# Recognition of a DUF1971 domain by a minibinder

A site that mixes nonpolar side chains, charged groups and exposed backbone poses a problem of balance. A binder must cover the nonpolar surface while supplying partners for the polar groups it takes away from water. Here the site belongs to a DUF1971 domain-containing protein from Alphaproteobacteria, and its partner is a 73-residue minibinder. All structures and binding effects described here are computed, not measured.

Target sequence: MRNVLPDGVEKYAESPLFSEQTVPEKLISEHDLKAGVWGKLCVIDGTLEYHIPGGSHRSQLLKAGEYVVIEPQQVHFVKPVRNVQFKVEFYR

Starting binder: QPPEFRLVITLPAKTPAEKRRAVETLAAIAARLGVNVDAEDVVRNGFMLTLKDGKSVEIAIEGDTVRLIYEAQ

The two are predicted to dock like this:
Amino acid sequence: MRNVLPDGVEKYAESPLFSEQTVPEKLISEHDLKAGVWGKLCVIDGTLEYHIPGGSHRSQLLKAGEYVVIEPQQVHFVKPVRNVQFKVEFYR
Amino acid sequence: QPPEFRLVITLPAKTPAEKRRAVETLAAIAARLGVNVDAEDVVRNGFMLTLKDGKSVEIAIEGDTVRLIYEAQ
């Protein structure tokens, strides 16, 4: 999975801090970020799975202090695993 | 430190069209409060939190409502 933001992007917004109890259904369902927008999915506590569906489905378990970079227009979803707290930072 | 000013606005919104209209309304209110929130980000993600100059605006779609929370120091 990608873990480096491209040069020249800047953070312009973020999600609220989500828990297993507050994570929106939209994030658990397949979705993407619009063109030109990068995400940084940051796990603060607990564990979360990050999924890229498709013919060659990929997934990564993320623990506290770990993150993954979400590419523009990449279809993905998350799956809470254990007592997660996480947020998403948005860059463009 | 607790905010010196807090504003909460909740609008009913059941259908996708109602949700988009509510998000656009709340984003316009946020802009008048000095914080630009991209309505399309909220519609696409279901939420957005924007921080600017000691102010914060969160707009979120939750069930059959859309809510804005504004806080300022």

Each candidate is made from the incumbent, the best design so far, and compared with it.

## 1. D38->S

Binder D38, in a loop, forms a salt bridge with target K34. For the serine variant, predicted binding is far worse. No reliable bound arrangement emerges, but a short, neutral side chain cannot keep the ion pair, which probably explains the loss.

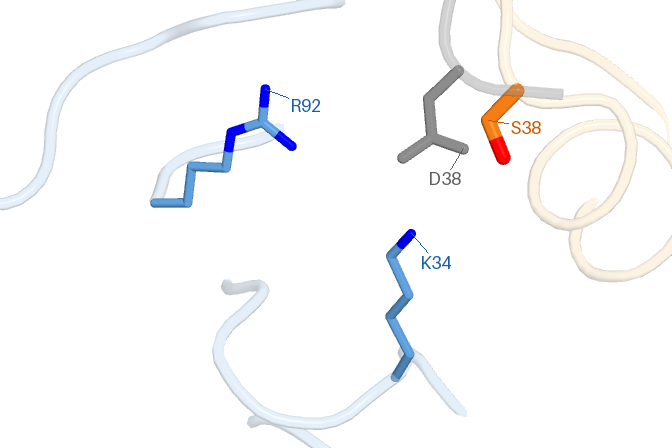
D38->S beside target K34 and R92, with the old side chain gray, the new one orange and target residues blue. The close-ups each come from a single predicted structure, whose polar contacts are dashed; only those that persist from model to model count as bonds in the text.

## 2. L49->Y

On the binder's second strand, L49 makes a backbone-to-backbone hydrogen bond with target E14 and rests against E14 and S15. Tyrosine is predicted to reduce affinity relative to the incumbent. Its placement is uncertain; the ring may be too bulky where the backbones meet.

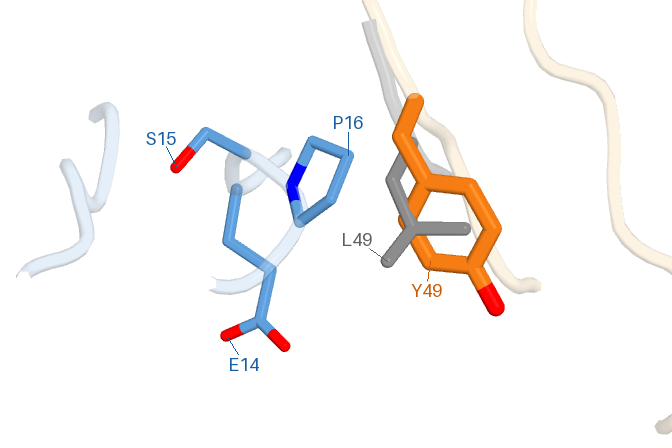
L49->Y beside target E14, S15 and P16.

## 3. M48->G

Binder M48, on the same strand, lies against target A13 and F90. With glycine, the modelled interface becomes weaker. The complex is poorly defined, but removing the side chain plausibly sacrifices nonpolar contact and loosens the strand.

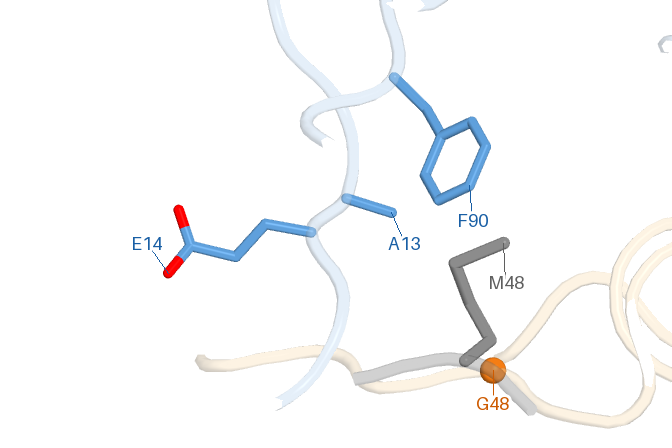
M48->G near target A13, E14 and F90.

## 4. T50->R

T50, also on the binder's second strand, only grazes target Y12 and A13. The arginine variant is expected to bind about as strongly as the incumbent and is not retained. R50 hydrogen-bonds to the Y12 backbone and leans on A13, gains perhaps offset by the cost of ordering and desolvating a long, charged chain.

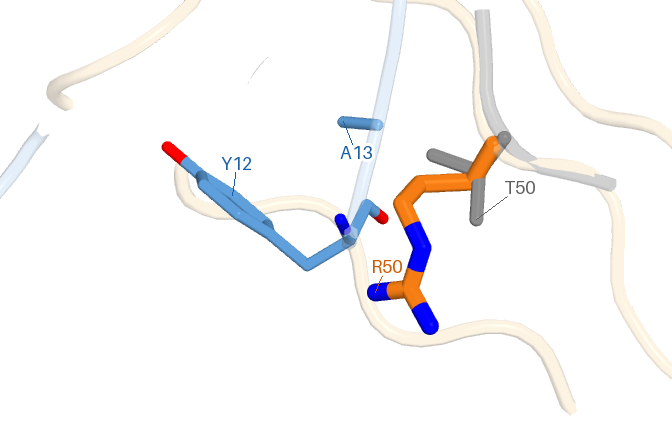
T50->R near target Y12 and A13.

## 5. D41->W

In the binder's second helix, D41 touches and hydrogen-bonds to target Y12 and pairs with the charge of K34. Introducing tryptophan sharply decreases computed affinity. New contacts cannot be assigned, and both lost charge and added bulk could contribute.

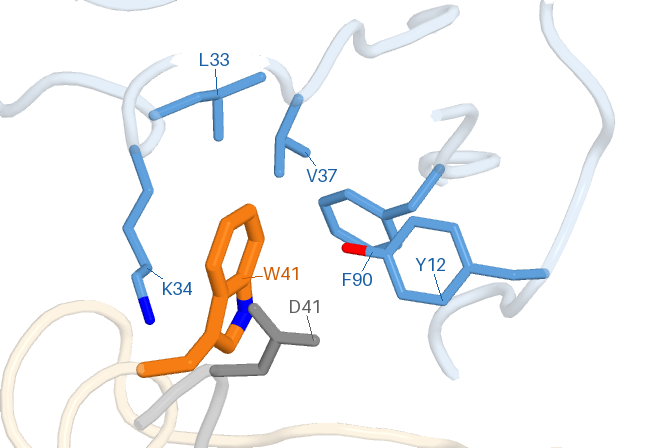
D41->W among target Y12, L33, K34, V37 and F90.

## 6. D41->Y

Tyrosine replaces the same aspartate, the partner of target Y12 and K34. For this variant, predicted binding is much poorer. The geometry is unresolved, but a hydroxyl on a large ring appears to be no substitute for a compact carboxylate.

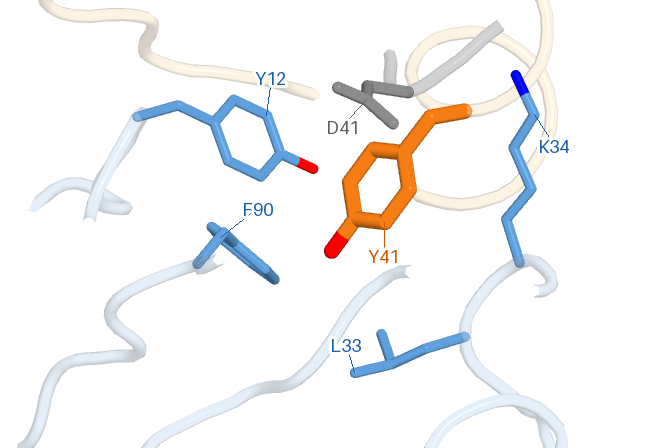
D41->Y among target Y12, L33, K34 and F90.

## 7. L49->Q

This mutation puts a polar amide where binder L49 meets target E14 and S15. Compared with the incumbent, it is predicted to lower affinity. No dependable structure results; glutamine may pack less well than leucine and cost more to remove from water.

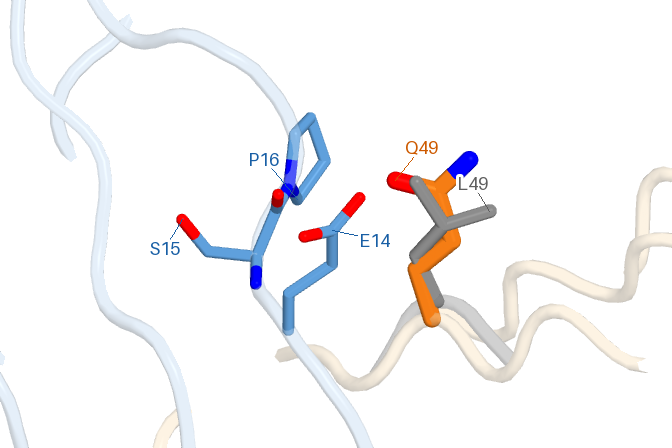
L49->Q beside target E14, S15 and P16.

## 8. R44->E

R44, in the binder's second helix, forms a salt bridge with target D32, contacts L33 and K34, and hydrogen-bonds through its backbone to K26. With glutamate, the modelled interface becomes far weaker. The new side chain cannot be placed reliably, but repulsion from D32 is a likely cause.

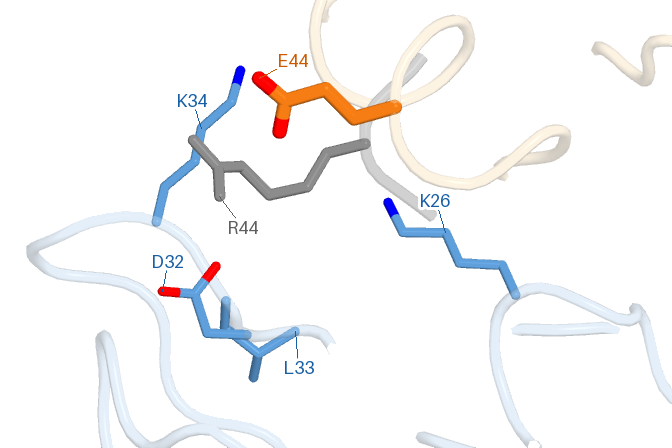
R44->E among target K26, D32, L33 and K34.

## 9. E58->V

From the binder's third strand, E58 rests against target P16. The valine variant is expected to bind less strongly. Its contacts are uncertain, though valine may simply be too short to reach the proline ring.

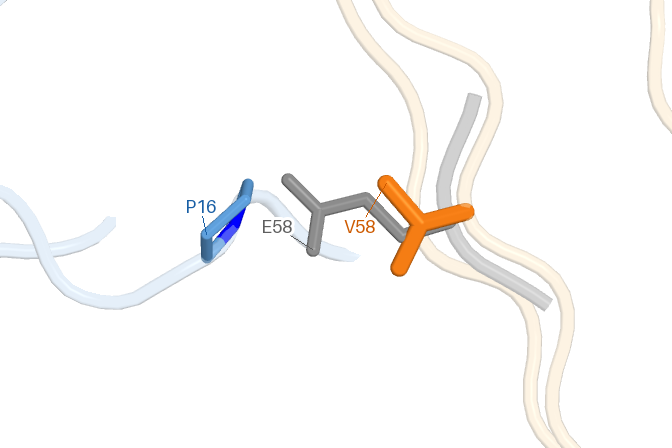
E58->V near target P16.

## 10. L51->D

L51, on the binder's second strand, makes only glancing contact with target E14. Introducing aspartate leaves computed affinity about the same, and the starting design remains the incumbent. D51 finds no lasting partner, and binder L49 loses its contact with S15. The tolerance suggests that position 51 is peripheral.

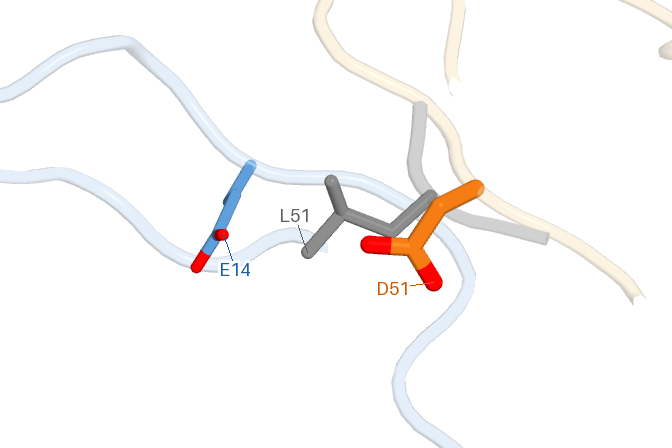
L51->D near target E14.

## 11. M48->Q

Glutamine replaces the binder methionine that covers target A13 and F90. For this variant, predicted binding is worse. No trustworthy arrangement is available, but the two side chains are similar in length, which points to polarity as the fault.

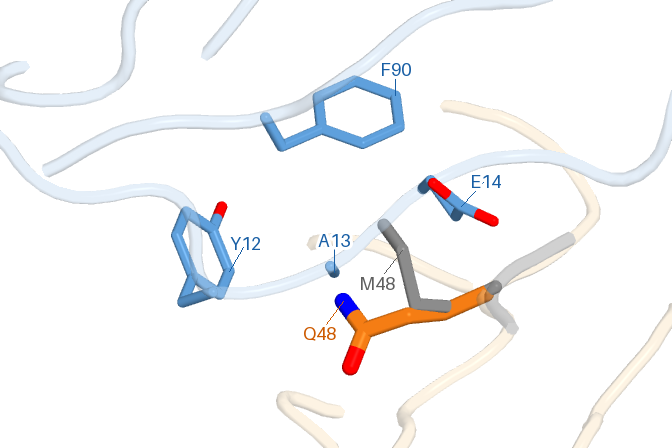
M48->Q among target Y12, A13, E14 and F90.

## 12. R44->H

Histidine replaces the binder arginine that pairs with target D32 and contacts K26, L33 and K34. The mutation is predicted to enhance affinity, and this candidate becomes the incumbent.

H44 keeps the K26, L33 and K34 contacts. In place of the salt bridge, it sits against D32 and hydrogen-bonds to both its side chain and its backbone. Elsewhere, binder L51 settles against target E14. A compact ring with well-directed hydrogen bonds seems to suit this target loop better than a long, flexible cation.

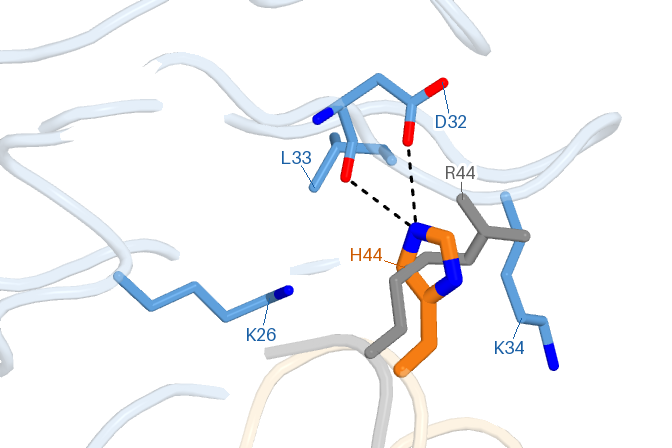
R44->H among target K26, D32, L33 and K34.

## 13. D38->L

In the new incumbent, the binder's loop residue D38 forms salt bridges with target K34 and R92. With leucine, the modelled interface becomes much weaker. The structure is uncertain, but the similar result with serine implicates the missing negative charge.

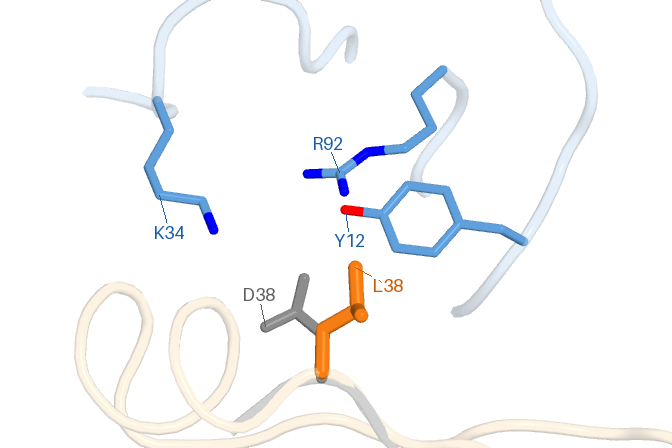
D38->L near target Y12, K34 and R92.

## 14. L49->V

Valine shortens binder L49, which touches target E14 and S15 and shares a backbone hydrogen bond with E14. The variant is expected to bind far more strongly, and V49 joins H44 in the incumbent.

V49 preserves those interactions and also meets target P16, while binder L51 loses its packing against E14. Valine branches at the beta carbon and favors strand conformations, so it may steady the backbone pairing as well as fit more closely than leucine, tyrosine or glutamine.

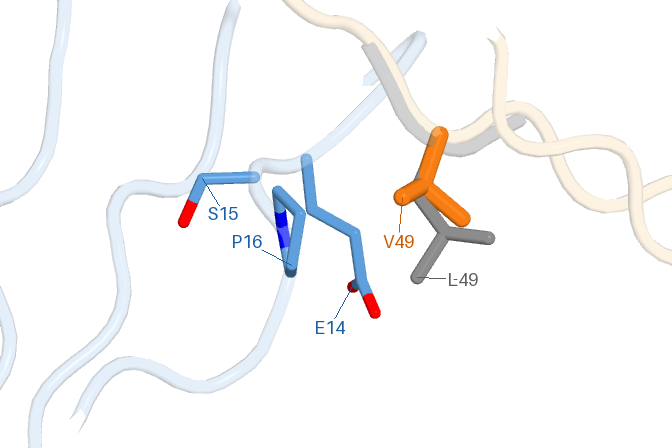
L49->V beside target E14, S15 and P16.

## 15. M48->F

Binder M48 now contacts target A13, E14 and F90. Introducing phenylalanine greatly decreases computed affinity. No clear binding mode emerges; the rigid ring may crowd the space and disturb the neighboring backbone hydrogen bond.

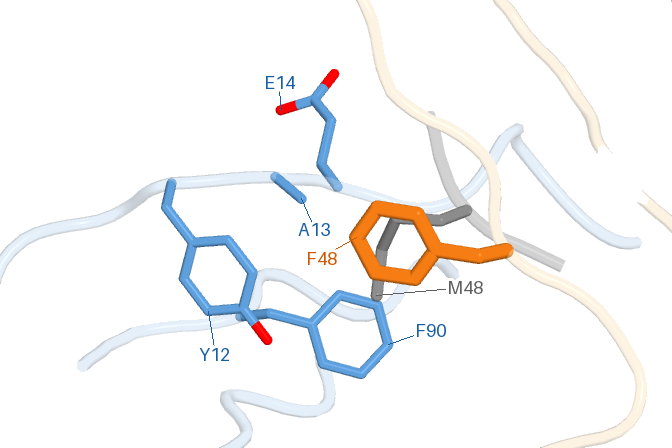
M48->F among target Y12, A13, E14 and F90.

## 16. M48->L

Leucine replaces the same methionine against target A13, E14 and F90. For this variant, predicted binding is better, and the mutation is kept.

L48 holds A13 and F90 but no longer packs against E14, and binder D41 gains a salt bridge with target R92. Taken with glycine, glutamine and phenylalanine, the result suggests a preference for a medium-sized nonpolar side chain. Leucine may surpass methionine because it has less flexibility to lose on binding.

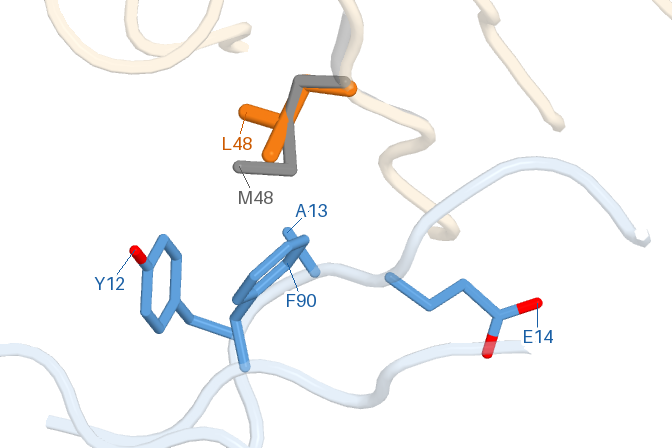
M48->L among target Y12, A13, E14 and F90.

## What the target asks of a binder

The best design overall carries R44->H, M48->L and L49->V. Its interface is modelled with confidence, and its predicted binding is far better than that of the start.

Final binder: QPPEFRLVITLPAKTPAEKRRAVETLAAIAARLGVNVDAEDVVHNGFLVTLKDGKSVEIAIEGDTVRLIYEAQ

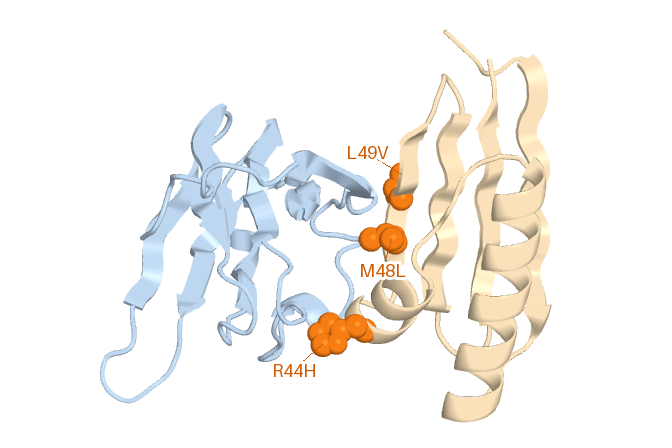
The whole final complex, with the target pale blue, the binder pale orange and side chains that differ from the start as orange spheres.

The predictions favor a binder strand that hydrogen-bonds to the backbone of target E14 and presents closely fitted nonpolar groups: leucine at 48 against A13 and F90, and valine at 49 against E14, S15 and P16. Binder F47 spans target S15, P16, F18, P24, L27 and F90 and appears central, although no candidate tests it.

Around this core, they favor binder aspartates at 38 and 41 facing the basic patch of target K34 and R92, with D41 also bonding to Y12. Histidine is preferred at 44 for target D32, and glutamate over valine at 58 beside P16. The mutations tried at 50 and 51 make little difference.

The same predictions argue against neutralizing either aspartate, placing an acid at 44, removing the side chain at 48, or putting an aromatic ring or polar amide at 48 or 49.